# Swapping side chains on a minibinder for a plant exonuclease domain

The surface this binder covers combines the target's last few residues, a helix bearing aromatic side chains, and neighbouring loops. The target is a 3'-5' exonuclease domain-containing protein from Rhamnella rubrinervis, and the binder is a helical protein of 63 residues. Nothing here has been made or tested: structures and binding effects alike are computed.

Target sequence: MEDQKVTFGLRTGGVIETVDVLVTQSEERAQTWLHKALQGQDAAMLYIGIDCHFTTDNVPATVEIAIGTSCLIFQLRGSKLPGPILDFLQKNSAKTFLTTKRLKGKLMTALRDDLGVRTFDCIQARKFLEYKEGSMRLPNWRDEAAKILRMDPVPPPDSVKNEDWGADCLTKVQMQFAATRCLVAIKLGLRFL

Starting binder: PTEDDVRFMANADLLHQFGKRMTPGDKQELAALERQYDNGDAGEKAEALRKVKALFRKVMAQN

A model of the two together, with the target as the first chain:
């Protein structure tokens, strides 16, 4: 099975960064990705974007992890997480995991119960926007995130989560969606934590 | 709320979320910082914010 890759530009705060996305179902390539992504990090606290998407039958299809400007989309294919990825997600020392999901319940169930990351927890980064606006629900969270982060393009629409994430090949839109949401989570963490 | 208010609330709420990693001393410190931020002048709020961020990083550095 061939991996998929995409790169794209994301502007935040007047700076354009190149985002690299790897889609794989290979344990070895996921491990190599993780090692390389961590080598580029020297911060005392690492902020990590995390997400999960599902088949139409609500089975976990993908786990997405972003470190810096690099994003892994691991295709589960009904199997388990690679050991190095599972270990990384279970060790919370000097790491803070963040998601842009409004509600993290499905993500927590997928990682803890279905995939065995028993100690996993994460931060709902949309809460920072909710504190600012005084609302538990933001119909325009994408616009608020883009405003606060001075972001271009704005995050993709939430409807992309409903596409077929169990497909053999993800679309460029799906890859950009998953990566951008993880990066938004990281950048909100960097701004407010 | 100001952006610093959001930063304080974010760090404090996360410390509550990760309370299992906190010692009793850490919990006492958080409570004191919350009072200082709520009741303090601009300088006292700034100091409380600095300290709550440091406390968050300390707690999150633990296994």
């Amino acid at each position: 099975m061939e991996d998929q890759k995409v790169t794209f530009g994301l502007r935040t705060g007047g700076v354009i960064e190149t985002v690299d996305v790897l889609v794989t179902q290979s344990e070895e390539r996921a491990q190599t990705w993780l090692h390389k992504a961590l080598q580029g990090q020297d911060a005392a606290m690492l902020y990590i974007g995390i997400d999960c998407h599902f088949t139409t039958d609500n089975v976990p299809a993908t786990v997405e992890i972003a470190i810096g400007t690099s994003c892994l989309i691991f295709q589960l294919r009904g199997s388990k997480l690679p050991g190095p990825i599972l270990d990384f997600l279970q060790k919370n020392s000097a790491k803070t995991f963040l998601t842009t999901k409004r509600l993290k319940g499905k993500l927590m169930t997928a990682l803890r119960d279905d995939l065995g990351v028993r100690t996993f927890d994460c931060i709902q980064a949309r809460k920072f926007l909710e504190y600012k606006e005084g609302s538990m629900r933001l119909p325009n969270w994408r616009d608020e995130a883009a405003k606060i982060l001075r972001m271009d393009p704005v995050p993709p629409p939430d409807s992309v989560k409903n596409e077929d994430w169990g497909a053999d090949c993800l679309t460029k839109v799906q890859m950009q969606f998953a990566a951008t949401r993880c990066l938004v989570a990281i950048k909100l963490g960097l701004r407010f934590l | 709320p100001t952006e610093d208010d959001v930063r304080f609330m974010a760090n404090a709420d996360l410390l509550h979320q990760f309370g299992k990693r906190m010692t009793p001393g850490d919990k006492q410190e958080l409570a004191a910082l919350e009072r200082q931020y709520d009741n303090g002048d601009a300088g006292e709020k700034a100091e409380a914010l600095r300290k709550v961020k440091a406390l968050f990083r300390k707690v999150m550095a633990q296994n």

The binder's first helix runs past the target's Phe128, Tyr131 and Lys132, its terminal Arg191, Phe192 and Leu193, and its Asp121–Ile123 loop. The binder's third helix reaches target Leu193 and Ser93. Each mutant carries swaps in the binder and is compared with the reference, the best design so far.

## 1. E3Q/F18E

Q: Does E3Q/F18E make a better or a worse binder?

A: A far worse one, by prediction. Binder Glu3 forms a salt bridge with target Arg191, and binder Phe18 rests against target Asp121. The swaps neutralize the first and put an acid near an acid at the second. Either could hurt, and the mutant cannot be placed reliably on the target.

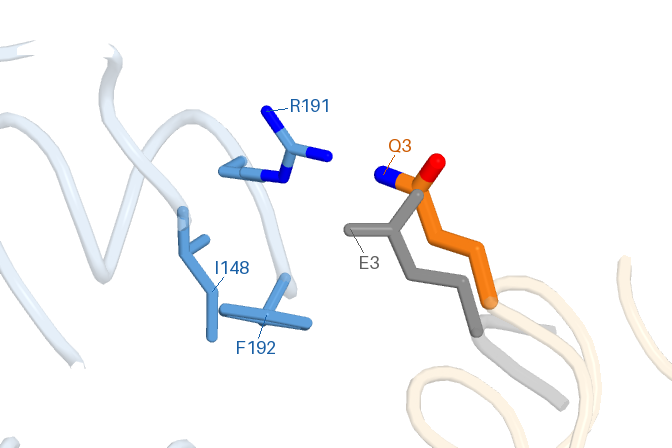
E3Q near target Ile148, Arg191 and Phe192, with the old side chain gray, the new one orange and target residues blue. These views use one predicted model apiece and draw its polar contacts as dashes; some don't hold up in repeat predictions, and the text doesn't count them.

## 2. M9R

Q: Would dropping M9R mean missing a better binder?

A: Yes, it is predicted to bind better. Like the methionine, binder Arg9 lies against target Tyr131, and its long, positively tipped side chain may suit that ring. Elsewhere, binder Arg21 gains a salt bridge with target Asp121. M9R is carried into the reference.

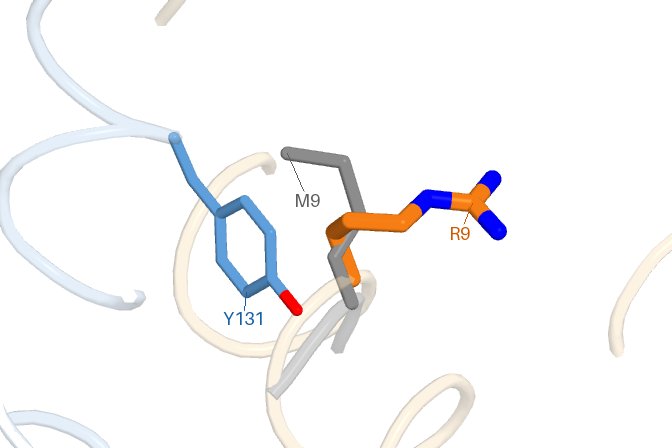
M9R beside target Tyr131.

## 3. V6W/Q17M

Q: With V6W/Q17M, should we expect an improvement?

A: No, expect a steep decline. Binder Trp6 keeps valine's target partners, Tyr131, Lys132 and Phe192, while Met17 cannot make glutamine's hydrogen bond to the backbone of target Cys122. Binder Pro1 leaves target Lys132, and binder Lys53 meets target Leu193. Crowding or the lost bond could be responsible.

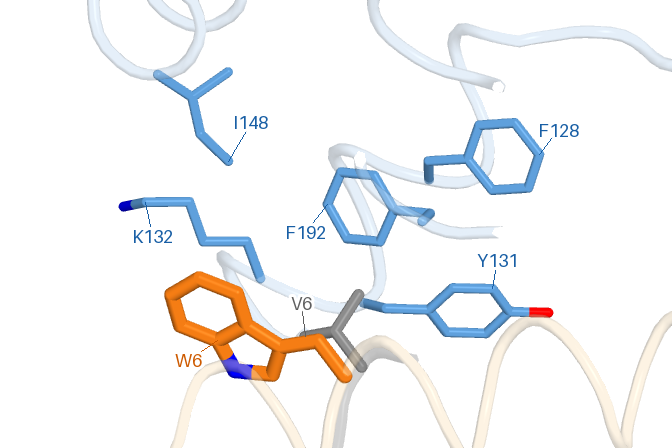
V6W among target Phe128, Tyr131, Lys132 and Phe192.

## 4. D13F/R21N

Q: After D13F/R21N, how well does the design bind?

A: Far less well, the prediction says. Binder Asp13 hydrogen-bonds to target Tyr131, which phenylalanine merely grazes. The short Asn21 loses arginine's salt bridge to target Asp121, and binder Phe56 shifts from target Leu193 to Met45. The two swaps' effects cannot be separated.

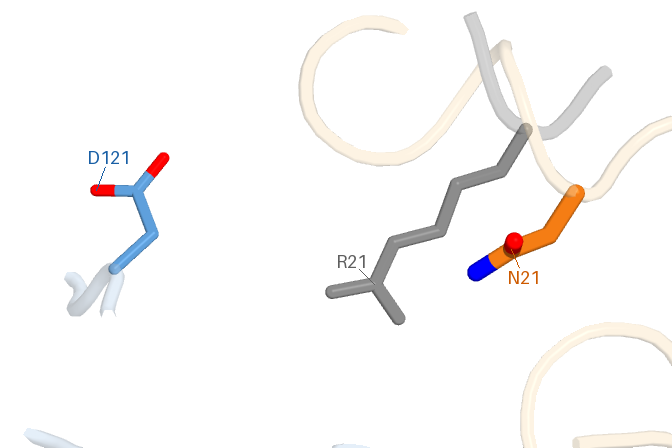
R21N near target Asp121.

## 5. E3D/A10P

Q: Which binds more tightly, E3D/A10P or the reference?

A: The reference, by a wide predicted margin. Aspartate keeps binder Glu3's charge but has less reach toward target Arg191. Proline replaces binder Ala10, which nestles against target Phe128 and Tyr131, and may distort the helix. No dependable bound arrangement emerges, and neither swap can be singled out.

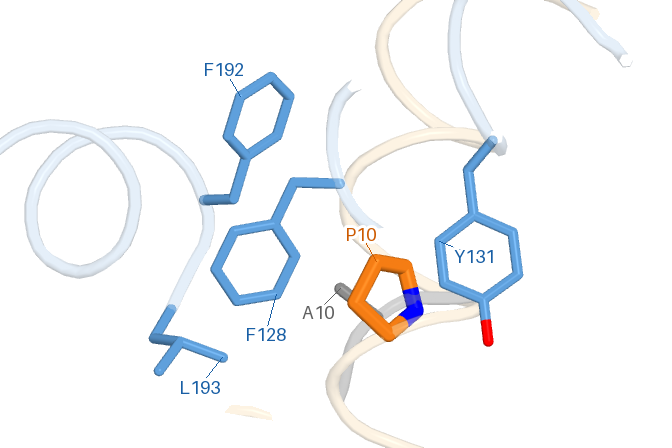
A10P with target Phe128, Tyr131, Phe192 and Leu193.

## 6. E3K

Q: Is E3K expected to enhance or reduce affinity?

A: It is expected to reduce it sharply. Binder Glu3 pairs with target Arg191 and touches Phe192. Lysine still lies against that arginine, but now positive faces positive. This lone swap suggests that trading attraction for repulsion here is costly.

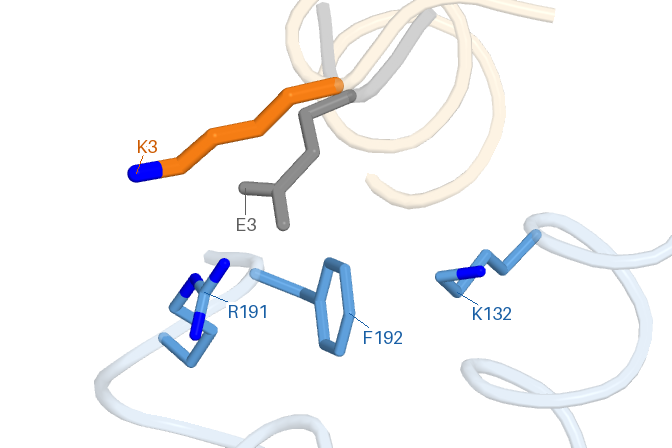
E3K near target Lys132, Arg191 and Phe192.

## 7. G19R

Q: Could you assess whether G19R gives a better or a worse binder?

A: A much worse one, as modelled. Binder Gly19, in the first helix, makes no lasting contact with the target, yet with arginine there the complex becomes uncertain. The contacts do not explain this; perhaps the binder's own fold has no room for the side chain.

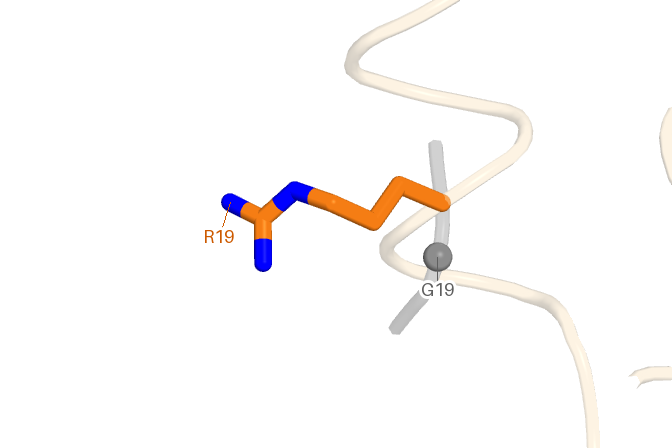
G19R, laid onto the earlier design's pose, with no target residue close enough to draw.

## 8. F18A

Q: If I set F18A aside, would I miss a better binder?

A: No, predicted binding declines. Binder Phe18 covers target Asp121 and Ile123, which alanine is too small to reach. Binder Gln17 also loses its bond to the backbone of target Cys122, so the ring may steady the helix against this loop.

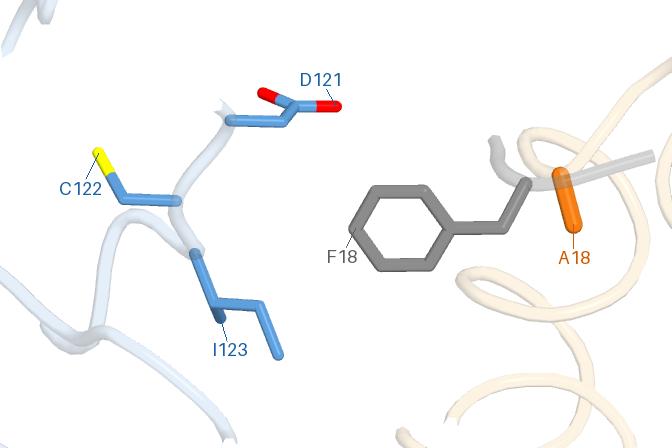
F18A beside target Asp121, Cys122 and Ile123.

## 9. R7E

Q: If we introduce R7E, should the binder improve?

A: No, expect a decline. Binder Arg7 hydrogen-bonds to the backbone of target Arg191, despite their like charges. Glutamate exchanges that bond for a salt bridge with the same residue and stays against target Phe192. The backbone bond is apparently worth more than the charge pairing.

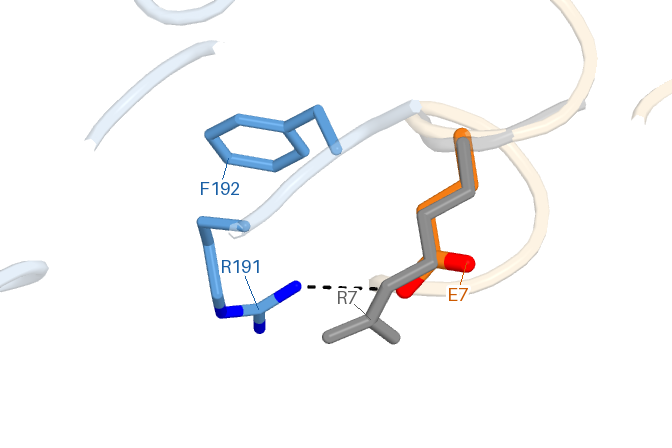
R7E next to target Arg191 and Phe192.

## 10. E3A/R57K

Q: How well does the design bind after E3A/R57K?

A: Much less well, by computation. Binder Ala3 gives up the salt bridge to target Arg191. In the third helix, Arg57 hydrogen-bonds to the backbone of target Leu193, whereas lysine only brushes target Met45, Tyr47 and Leu193. Either loss may contribute.

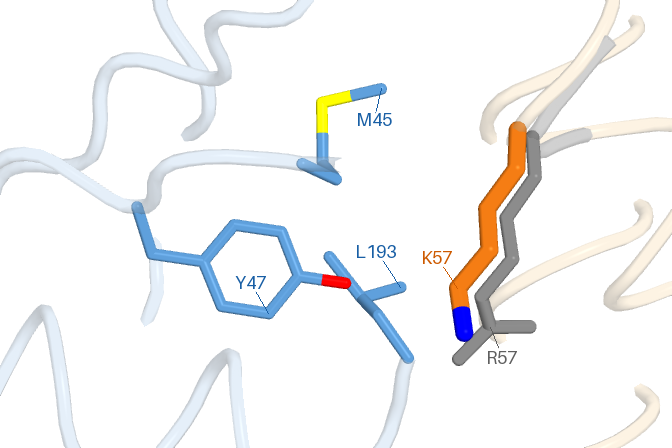
R57K near target Met45, Tyr47 and Leu193.

## 11. F18Y

Q: Between F18Y and the reference, which binds more tightly?

A: Neither; their predictions are about equal. Binder Tyr18 stays against target Asp121 but lets go of Ile123. Binder Gln17 gains a hydrogen bond to that aspartate as binder Arg21 loses its salt bridge. Either aromatic ring seems to serve, and the reference keeps phenylalanine.

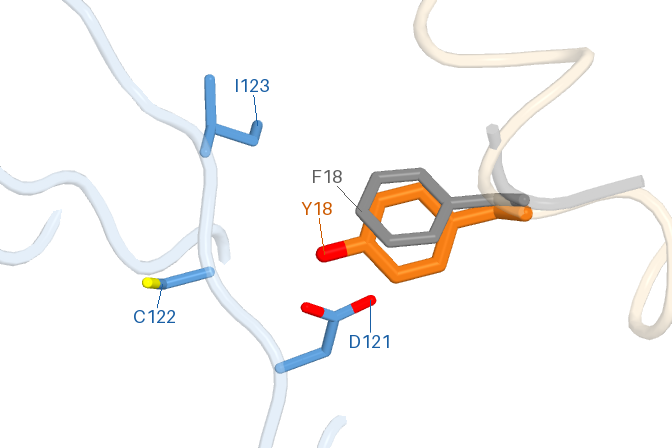
F18Y beside target Asp121, Cys122 and Ile123.

## 12. F18K

Q: Should F18K raise or lower affinity?

A: It is expected to lower it. Binder Lys18 forms a salt bridge with target Asp121 but loses the ring's contact with Ile123, and binder Gln17 releases the backbone of target Cys122. That bond also disappears with alanine, suggesting that a ring supports this spot better than a complementary charge does.

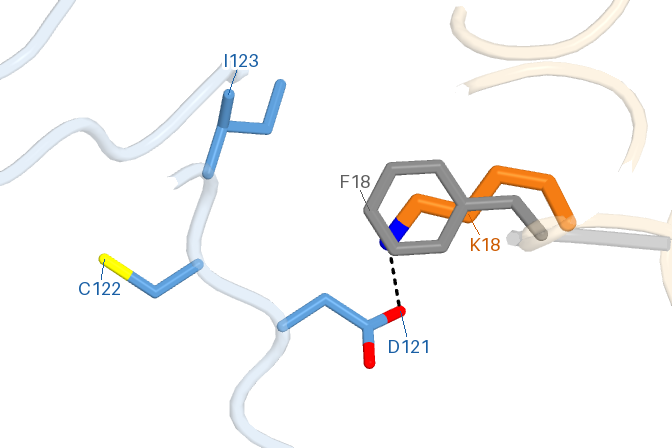
F18K beside target Asp121, Cys122 and Ile123.

## 13. A10N

Q: Does A10N leave us with a better or a worse binder?

A: A far worse one, according to the prediction. Binder Asn10 keeps alanine's contact with target Phe128 and bonds to the Phe192 backbone, but leaves Tyr131. Binder Pro1, Asp13 and Leu14 lose their links to target Lys132, Tyr131 and Leu193, respectively, while binder Arg57 meets target Met45. The larger, polar side chain probably unseats the helix.

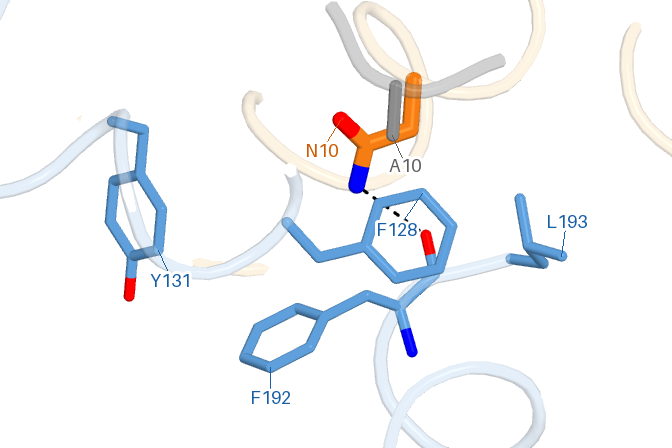
A10N with target Phe128, Tyr131, Phe192 and Leu193.

## 14. A61N

Q: Would skipping A61N mean missing a better binder?

A: No, predicted binding is about the same. Binder Ala61, late in the third helix, only skims target Met45 and Ala94. Asparagine settles against target Ala94 and hydrogen-bonds to its backbone, while its own backbone bonds to target Ser93. Such edge bonds may barely outcompete water, and the swap is not kept.

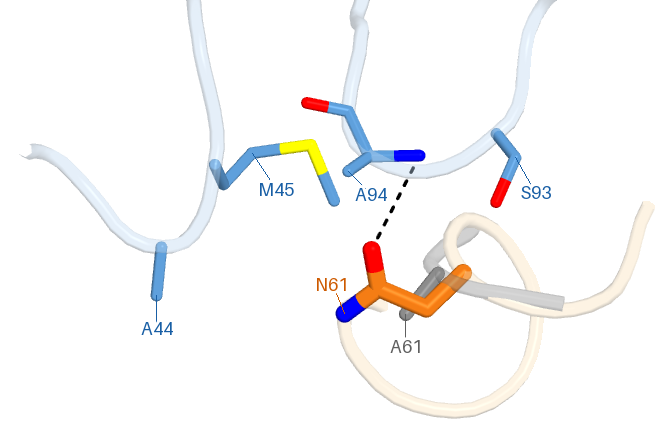
A61N near target Ala44, Met45, Ser93 and Ala94.

## 15. V6K

Q: Should we expect V6K to improve the binder?

A: No, expect a large decline. Binder Lys6 retains valine's contacts with target Tyr131 and Phe192 but not with Lys132, which may repel it. Binder Asp13 loses its bond to target Tyr131, and binder Arg21 its bridge to target Asp121. Together with the tryptophan mutant, this suggests a site suited to a compact, nonpolar side chain.

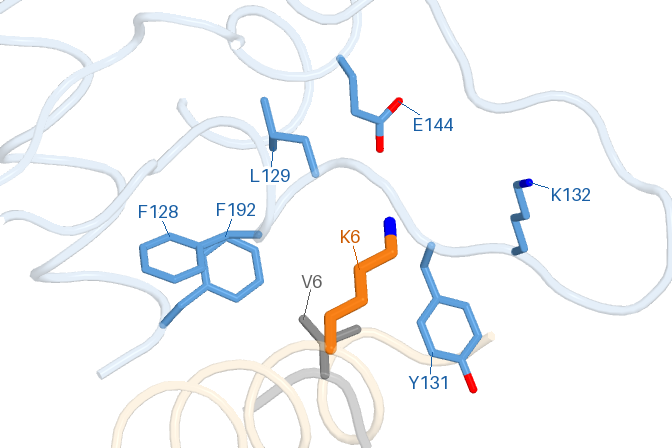
V6K among target Phe128, Tyr131, Lys132, Glu144 and Phe192.

## 16. E3V/N63Y

Q: With E3V/N63Y in place, how well does the design bind?

A: Less well than before, as modelled. Binder Val3 hardly reaches target Arg191 and Phe192, so glutamate's salt bridge is gone. At the binder's tail, Tyr63 leans on target Asn92, which asparagine only grazes. Binder Arg21 also loses its bridge to target Asp121. The decline fits the other position 3 mutants, though Tyr63's share is unknown.

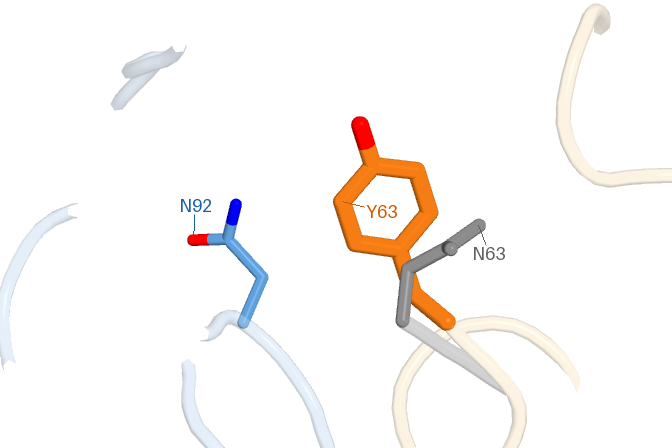
N63Y beside target Asn92.

## 17. K20Y/Q62R

Q: Compare K20Y/Q62R with the reference: which binds more tightly?

A: The mutant is predicted to. Binder Lys20, in the first helix, and Gln62, in the tail, make no persistent target contact. Tyr20 lightly touches target Asp121, and Arg62 target Ser93. Such faint contacts hardly explain the gain, and neither swap can take the credit alone. Both join the reference.

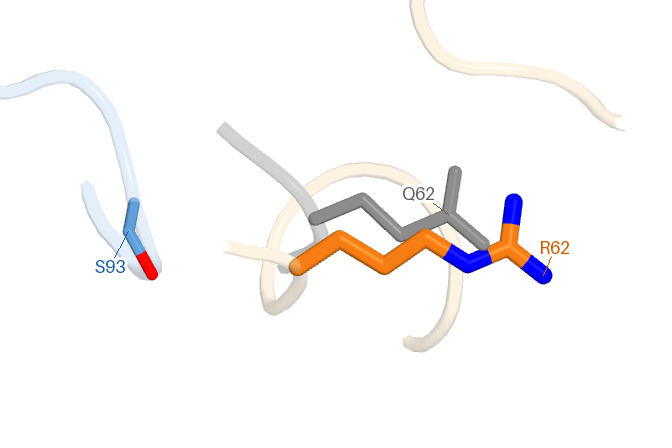
Q62R near target Ser93.

## 18. L14S

Q: Is L14S expected to enhance or reduce affinity?

A: It is expected to enhance it greatly. Binder Leu14 presses against target Ile123, Phe128 and Leu193, whereas serine just brushes Ile123 and Leu193. Binder Phe56 now reaches target Ile123. Losing hydrophobic contact usually costs binding, but here the smaller side chain may let the third helix settle closer. L14S is kept.

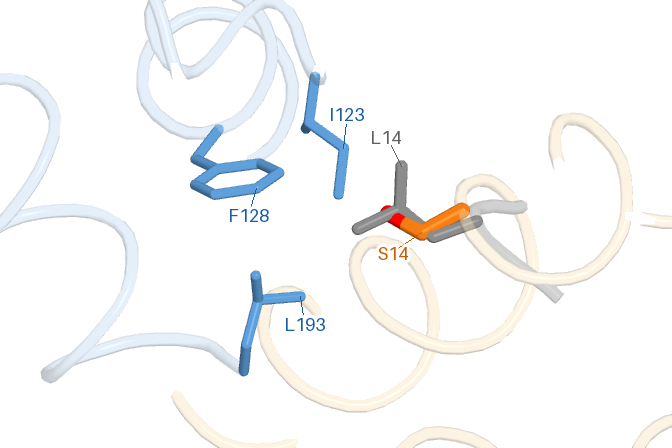
L14S with target Ile123, Phe128 and Leu193.

## What the predictions favor

The best design carries M9R/L14S/K20Y/Q62R and is predicted to bind far better than the start, with a confidently modelled interface.

Final binder: PTEDDVRFRANADSLHQFGYRMTPGDKQELAALERQYDNGDAGEKAEALRKVKALFRKVMARN

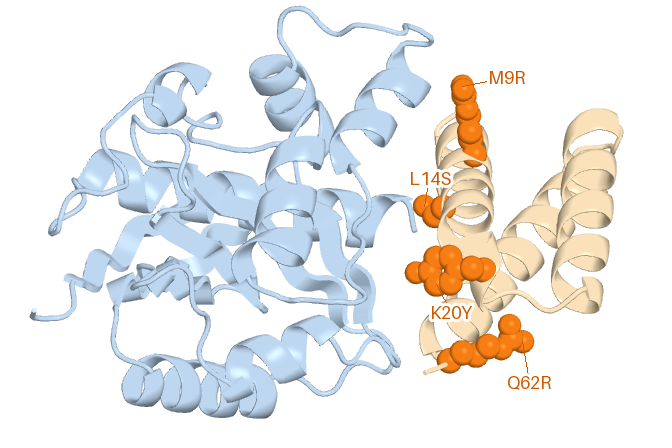
The final complex, with the target pale blue, the binder pale orange and side chains that differ from the start as orange spheres.

The binder's first helix carries most of the interface. The predictions favor Glu3 opposite target Arg191, and Arg7 bonding to that residue's backbone. Against the target's aromatic patch of Phe128, Tyr131 and Phe192, they favor compact, nonpolar Val6 and Ala10, with Arg9 alongside. Position 14 does better with a small serine than with leucine, and position 18 suits an aromatic ring beside target Asp121.

Binder Asn11, Asp13 and Gln17 supply hydrogen bonds to target Phe192, Tyr131 and the Asp121–Cys122 stretch, though none is swapped alone. In the third helix, Phe56 covers target Ile123 and Leu193, while Met60 and Ala61 make backbone bonds to target Ala94 and Ser93. Binder Tyr20 and Arg62 are favored as a pair.

The predictions argue against positive charge at binder positions 3 and 6, larger residues at 10, and arginine at 19. They also discourage giving up Arg7's backbone bond or Phe18's ring for a salt bridge: on this surface, fit appears to matter more than an added charge pair.